# Tracing mutations in a minibinder against an Algoriphagus nucleotidyltransferase domain protein

The starting design is a minibinder of 63 residues, folded into three helices and set against a nucleotidyltransferase domain-containing protein from Algoriphagus. All structures and effects described here come from a prediction model rather than from measurement, and real binding may differ.

Target sequence: MSDKEEIVKGIVDMASRKYPKSELYLFGSQANGNSKALSDYDILVLLDLDKVPLAKEIAIMDDFYELELRTGAVISPIVYSKSYWNKTRKSTQLFEKISNDAIRIK

Starting binder sequence: SEREEARERGRELAEEYYNAGGSKDVPIFMDYVDEAARHLTSDSALIGFTDAAKYAFLKLIAQ

Folding the sequences together gives this model.
């Protein structure tokens, strides 16, 4: 298993345990094959909630930072509710970038 | 690195916005982030700026 496959598996395993109804997407250089050895793992996390409580959102981001510390990989999580992402963020540069490149990993 | 410089700019944006009395509504802040990001041409800069700004802002309004 490559280092990339191992890191992605670790992300998916953690999210499956802690956020089972979430959708996860890998995007950016790791998704489009342009990655280098030190490239970030850019992860979109979509939660099956209409509104994500502030404390839950912070806890999810902290979980990803703990995984970063354990693995030594640079992991950049972006967390939204699925409804907010689809209804409100559609016109942003970030949405457009992710929609073009993203690979569903959970 | 470009990513970390962008993250630092994002954290600074969140702090400046918060300290200036900006809205605590996260969607409104993210609109502000999107406007501030319009001049970023690098994917790495865009991603780093946006994720760090949001995370920093969430921690500021939660304190």
């Amino acid at each position: 298993m490559s280092d990339k496959e191992e890191i992605v598996k670790g992300i998916v395993d953690m999210a499956s345990r802690k956020y089972p109804k979430s959708e996860l997407y890998l995007f950016g250089s790791q998704a489009n094959g342009n990655s280098k050895a030190l490239s970030d793992y850019d992860i979109l996390v979509l939660l099956d909630l209409d509104k994500v409580p502030l404390a839950k959102e912070i806890a999810i981001m902290d979980d990803f930072y703990e995984l970063e510390l354990r693995t030594g990989a640079v992991i950049s999580p972006i967390v939204y509710s699925k409804s907010y992402w689809n209804k409100t963020r559609k016109s942003t540069q970030l949405f457009e970038k992710i929609s073009n490149d993203a690979i569903r990993i959970k | 690195s470009e990513r970390e410089e962008a993250r630092e700019r994002g954290r600074e944006l969140a702090e400046e916005y918060y300290n200036a009395g900006g809205s605590k509504d996260v969607p409104i802040f993210m609109d502000y982030v999107d406007e501030a990001a319009r001049h970023l041409t690098s994917d790495s800069a865009l991603i780093g700026f946006t994720d760090a700004a949001k995370y920093a802002f969430l921690k500021l309004i939660a304190q």

Helix 3 supplies most of the interface, running from D43, which pairs with target K97, to L58 and I61, which rest against target L54. On helix 1, R3 and R7 form salt bridges with target D40. On helix 2, P27 meets target Y84 and D34 pairs with target R89.

Residues belong to the binder unless labelled as the target's. Each variant is made from, and compared with, the best design so far, called the current lead.

## K54->E

K54, on helix 3, forms a salt bridge with target E57 and a hydrogen bond to the backbone of target V79. Reversing its charge is predicted to be deleterious, and the starting design stays. The variant cannot be placed reliably on the target, plausibly because an acid now faces another acid.

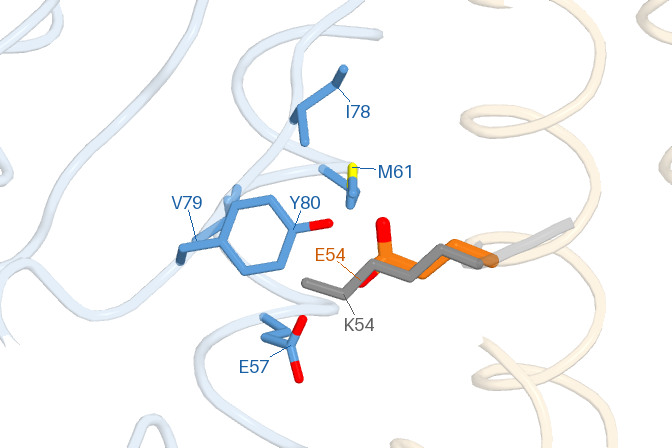
K54->E near target E57, V79 and Y80, with the old side chain in gray, the new one in orange and target residues in blue. Throughout, dashed lines are the polar contacts of just the one model drawn; the discussion ignores those that don't recur across predictions.

## I47->F

I47, also on helix 3, lies against target F27 and D42. With phenylalanine here, predicted binding is much stronger, and the variant becomes the current lead.

The ring keeps those neighbors and also reaches target L94 and K97, so it probably fills a largely nonpolar space that isoleucine cannot span. Elsewhere, R7 trades target D40 for target E68 and the backbone of target I75, while T50 loses contact with target L94.

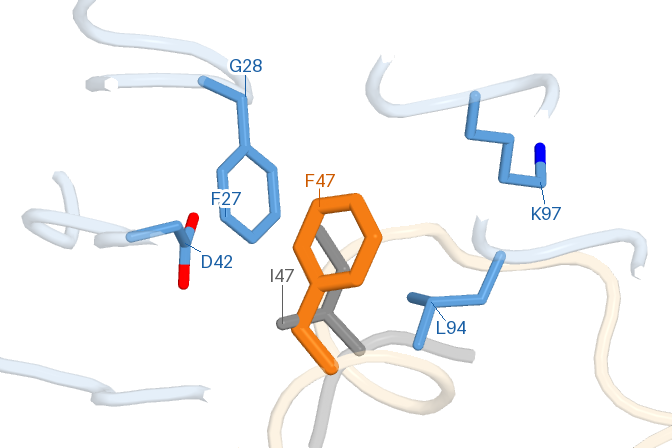
I47->F among target F27, D42, L94 and K97.

## P27->E and D43->T

P27 rests on target Y84, while D43 lies along target K97 and forms a salt bridge with it. This pair ranks far lower and is dropped. E27 still meets target Y84, but T43 only grazes the lysine. The lost charge pair is a plausible cause, though this variant alone cannot separate the mutations.

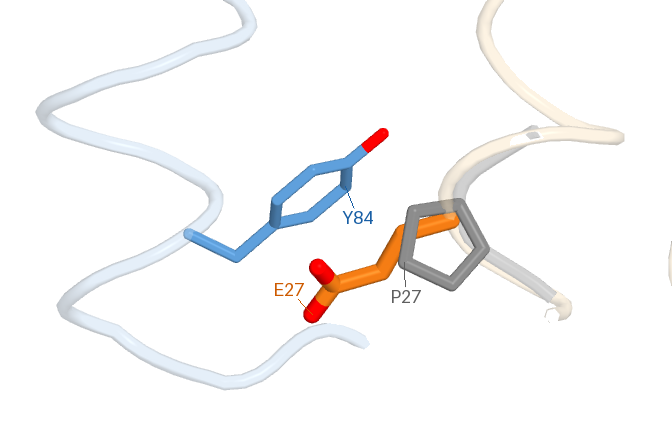
P27->E beside target Y84.

## D31->Y and D43->N

D31, on helix 2, only brushes target R89, whereas D43 pairs with target K97. The calculation strongly disfavors the combination. Y31 finds no lasting partner, and N43 hydrogen bonds to target K97. A neutral amide may be a poor substitute for an acid beside lysine, but the tyrosine could share the blame.

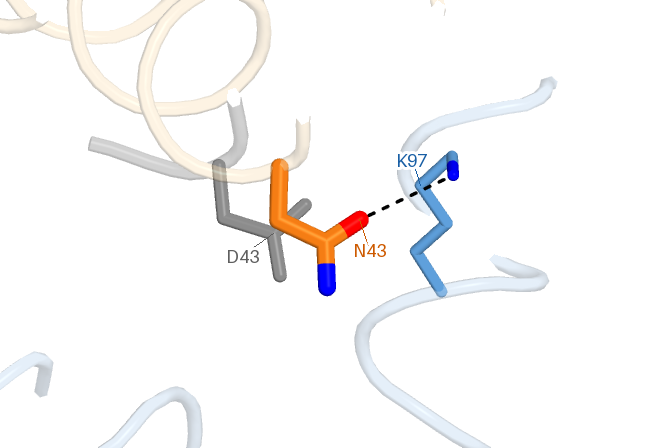
D43->N next to target K97.

## F47->K and K54->M

F47 sits among target F27, D42, L94 and K97, and K54 engages target E57 and V79. Replacing both is predicted to diminish binding sharply. No dependable bound arrangement emerges. Likely costs include putting a charge in nonpolar surroundings and taking away the partner of target E57.

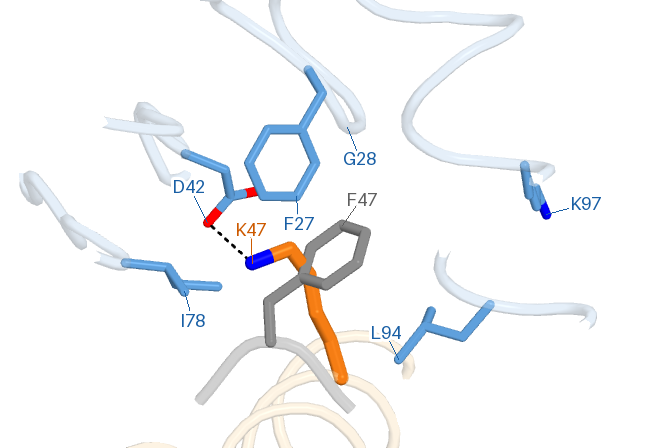
F47->K with target F27, D42, L94 and K97.

## P27->W and F47->L

Tryptophan replaces the proline against target Y84, and leucine replaces the ring against target F27 and L94. Predicted binding is much weaker, and the binder's position becomes uncertain. Leucine may lack the ring's reach, or tryptophan may crowd its neighbors.

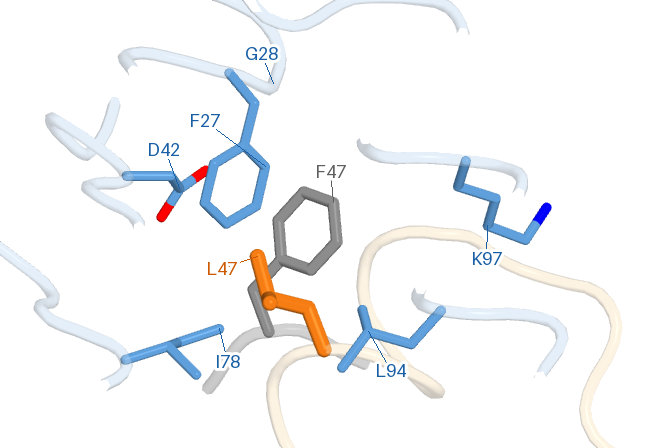
F47->L near target F27, I78, L94 and K97.

## L46->K and L58->H

These helix 3 leucines cover separate patches: L46 contacts target Q93, L94 and K97, while L58 contacts target L54, E57 and I58. The variant ranks far below the current lead and has no trustworthy docked structure. Both mutations put polar groups near target leucines, and K46 may also repel target K97.

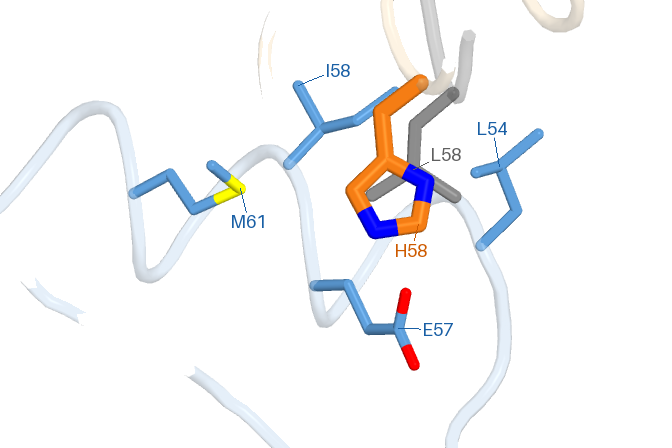
L58->H facing target L54, E57 and I58.

## P27->E

Here the proline beside target Y84 changes on its own. The mutation is predicted to be neutral and is not carried forward. E27 keeps the contact with the tyrosine, while A37 gains a backbone hydrogen bond to target Q93 and D34 loses its bridge to target R89. This tolerance points to D43->T as the likely source of the earlier pair's large loss.

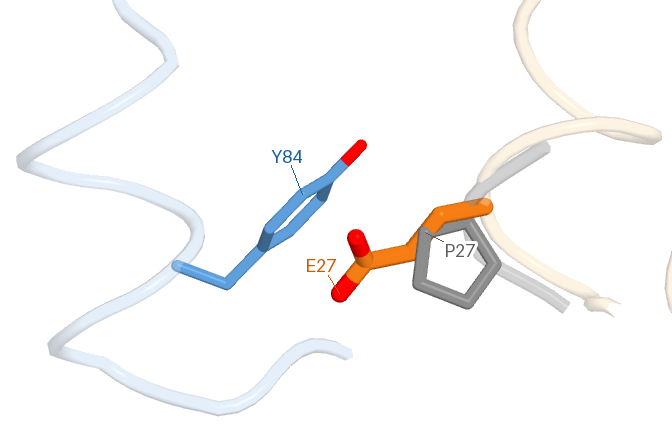
P27->E alongside target Y84.

## R7->L and R38->F

R7 pairs with target E68 and hydrogen bonds to target S76 and the backbone of target I75. R38, on helix 2, just reaches target Q93. Making both hydrophobic is predicted to be highly deleterious, and the model finds no convincing placement. Leucine cannot reproduce the polar bonds of R7, and losing positive charge may also matter near the target's acids.

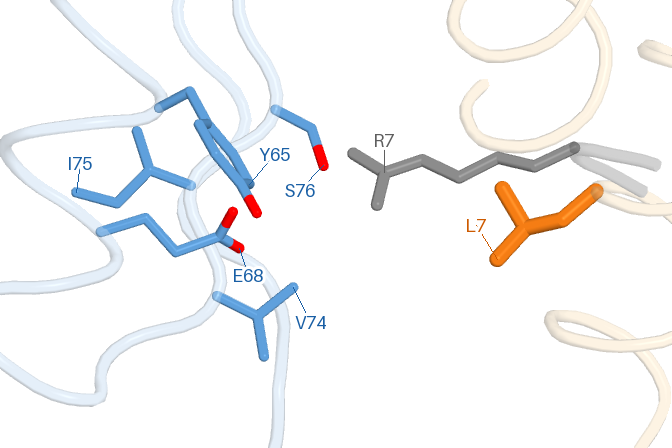
R7->L near target E68, I75 and S76.

## F57->W

F57 lies on helix 3 but has no consistent contact with the target. Enlarging it to tryptophan is disfavored by the calculation. W57 makes no lasting contact either, so the interface does not explain the result, although the binder's own packing might be disturbed.

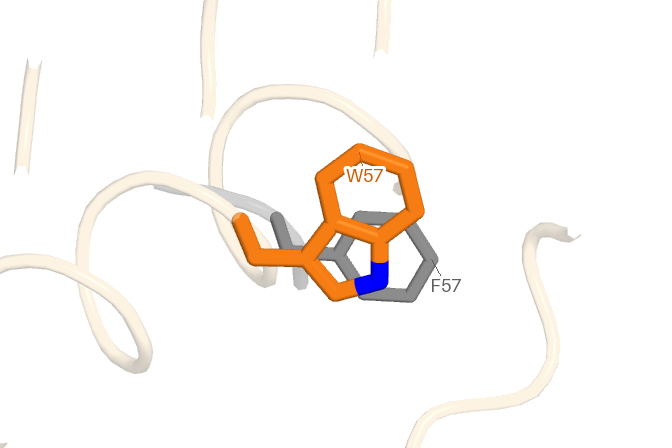
F57->W, with no target residue close enough to be drawn.

## F49->Y

F49 is another helix 3 ring without a regular target partner. Adding a hydroxyl leaves predicted binding about the same, and the current lead stays. Y49 remains out of steady contact too. Elsewhere, T50 regains target L94, D34 loses its bridge to target R89, and D43 nears target D101, with no evident net effect.

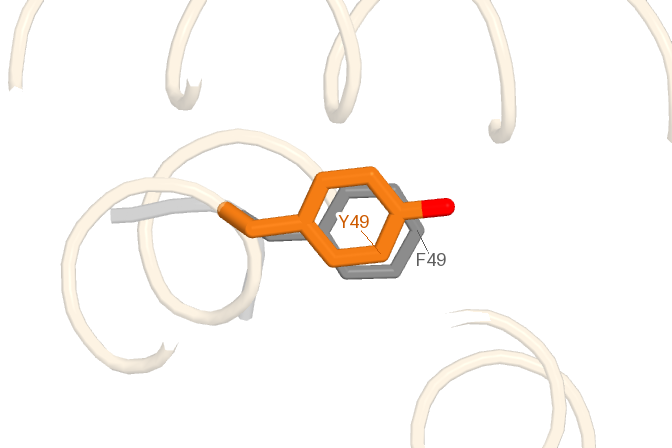
F49->Y, with no target residue near enough to appear.

## R7->H and L58->R

R7 bonds with target E68, I75 and S76, and L58 leans on target L54, E57 and I58. Together these mutations are predicted to weaken binding greatly. The bound geometry is unresolved. Although arginine could in principle pair with target E57, it may suit the adjoining hydrocarbon poorly, and histidine offers less reach and charge at position 7.

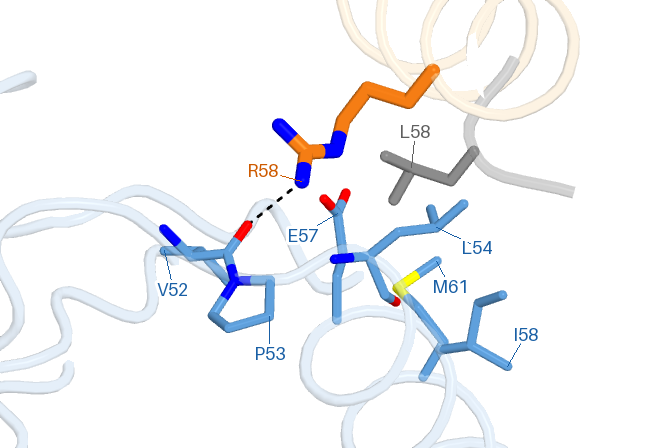
L58->R with target L54, E57, I58 and M61.

## Y55->M and A62->S

Y55 lies against target M61, D62 and Y65, hydrogen bonding to the aspartate. A62, near the end of helix 3, touches target L54. This variant ranks lower. M55 has no persistent target contact, and S62 only skims target L54 and I58. Looser packing at either site could be responsible, despite a new contact between M30 and target Y80.

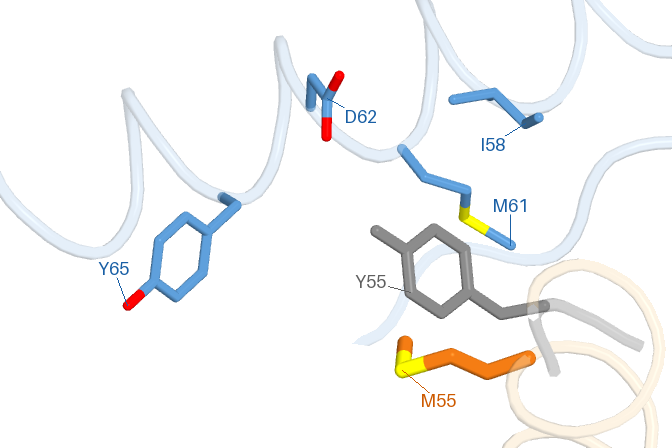
Y55->M near target M61, D62 and Y65.

## K54->E in the F47 background

The charge reversal now appears in the lead carrying F47, where K54 still bonds with target E57 and the backbone of target V79. The calculation disfavors it heavily.

E54 retains a backbone hydrogen bond to target V79 and touches target M61, but it sits close to the negative charge of target E57. Attraction has probably turned into repulsion, which would also fit the result in the starting design.

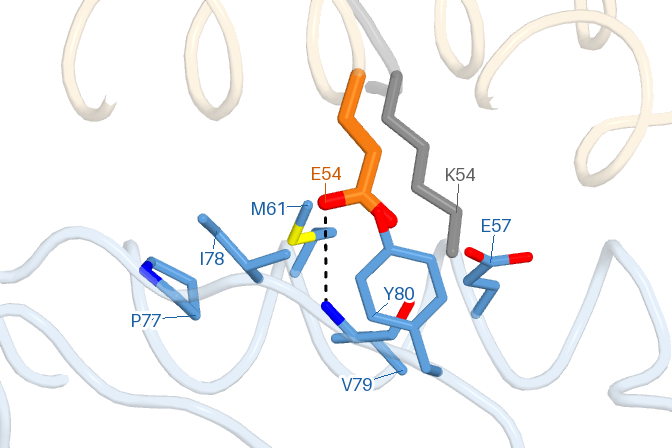
K54->E among target E57, M61, V79 and Y80.

## R3->L

R3 forms salt bridges with target D40 and D42 and a hydrogen bond with target S76. With leucine in its place, predicted binding is far weaker. L3 still contacts target D40 and also meets target V74, but the polar bonds are gone. Because this mutation comes alone, it suggests that the acidic patch needs a positive partner and that packing cannot substitute.

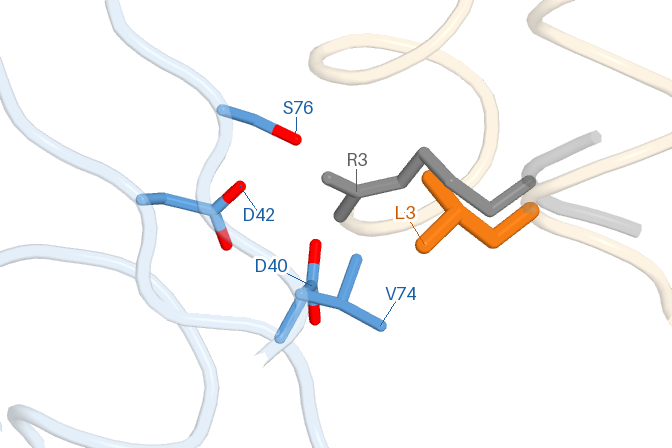
R3->L beside target D40, D42, V74 and S76.

## D34->E and A37->K

On helix 2, D34 pairs with target R89 and rests on target T92, while A37 lightly touches target Q93. Lengthening both side chains is predicted to be strongly deleterious. The model does not settle on a binding mode. Glutamate may fit poorly despite keeping the charge, or lysine may crowd the target around Q93.

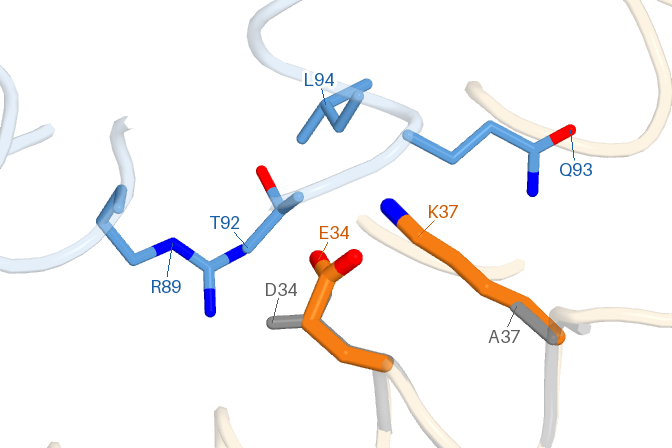
D34->E and A37->K, laid onto the earlier design's pose, with target R89, T92, Q93 and L94.

## V26->A and D51->M

V26, on helix 2, makes no sustained target contact. D51, on helix 3, touches target S76 and hydrogen bonds to it. The pair is predicted to boost binding, and both mutations join F47 in the current lead.

M51 gives up the hydrogen bond but lies against target F27, S76 and I78. A flexible nonpolar chain probably suits this surface better than an acid, which is costly to strip of water, though a contribution from A26 cannot be excluded. R7 also returns to target D40, so its bonds to target E68 and I75 appear dispensable.

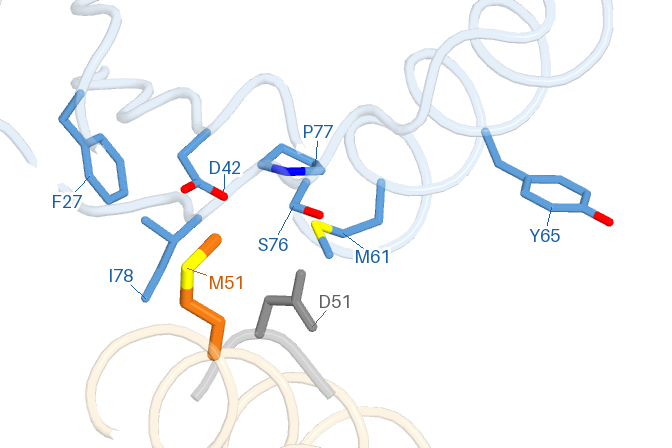
D51->M with target F27, S76, P77 and I78.

## F47->Y and L58->M

F47 now contacts target F27, G28, L94 and K97, and L58 meets target L54 and E57. The variant ranks about level with the current lead, which is retained. Y47 keeps the ring's neighbors except target G28, while M58 adds target I58. Preserving aromatic and hydrophobic character probably explains the tolerance, although opposing effects could cancel.

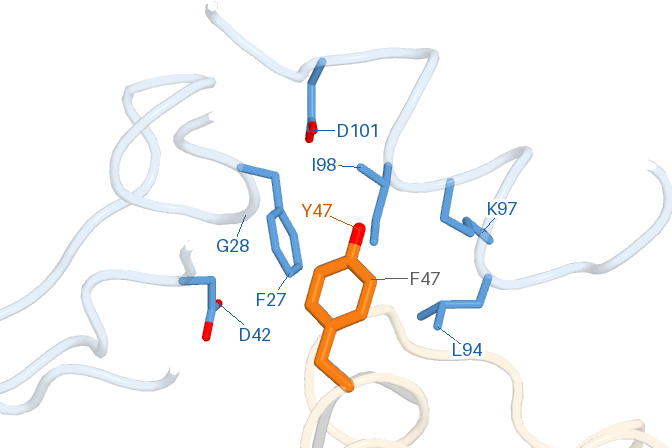
F47->Y among target F27, G28, L94 and K97.

## The design with V26->A, I47->F and D51->M

The best design overall carries V26->A, I47->F and D51->M. It ranks far higher than the start, and its interface is predicted with confidence.

Final binder sequence: SEREEARERGRELAEEYYNAGGSKDAPIFMDYVDEAARHLTSDSALFGFTMAAKYAFLKLIAQ

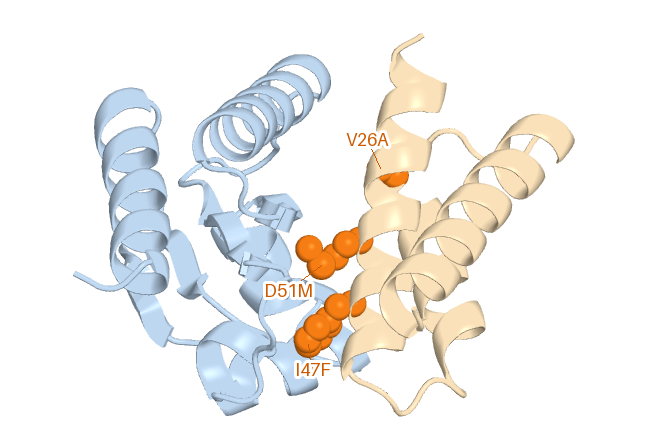
The whole final complex, with the target in pale blue, the binder in pale orange and side chains that differ from the start as orange spheres.

## What this target wants from a binder

The predictions favor a helix that brings nonpolar side chains to the surface around target F27, I78 and L94. The clearest preference is an aromatic ring at position 47, with phenylalanine favored and tyrosine apparently tolerated. Methionine at 51 extends that packing, though its support comes from a paired mutation. Paired variants also suggest keeping L46 by target L94, Y55 by target M61, and leucine or methionine at 58 by target L54.

Around this center, the predictions favor complementary charges: R3 for target D40 and D42, K54 for target E57, and probably D43 for target K97. The case for R7 and D34 is less direct, since neither changes alone.

The calculation argues against placing an acid opposite target E57, removing these charge pairs and, less conclusively, putting polar or charged residues at positions 46, 47 and 58. Even away from the interface, added bulk can carry a predicted cost, as it does with tryptophan at 57.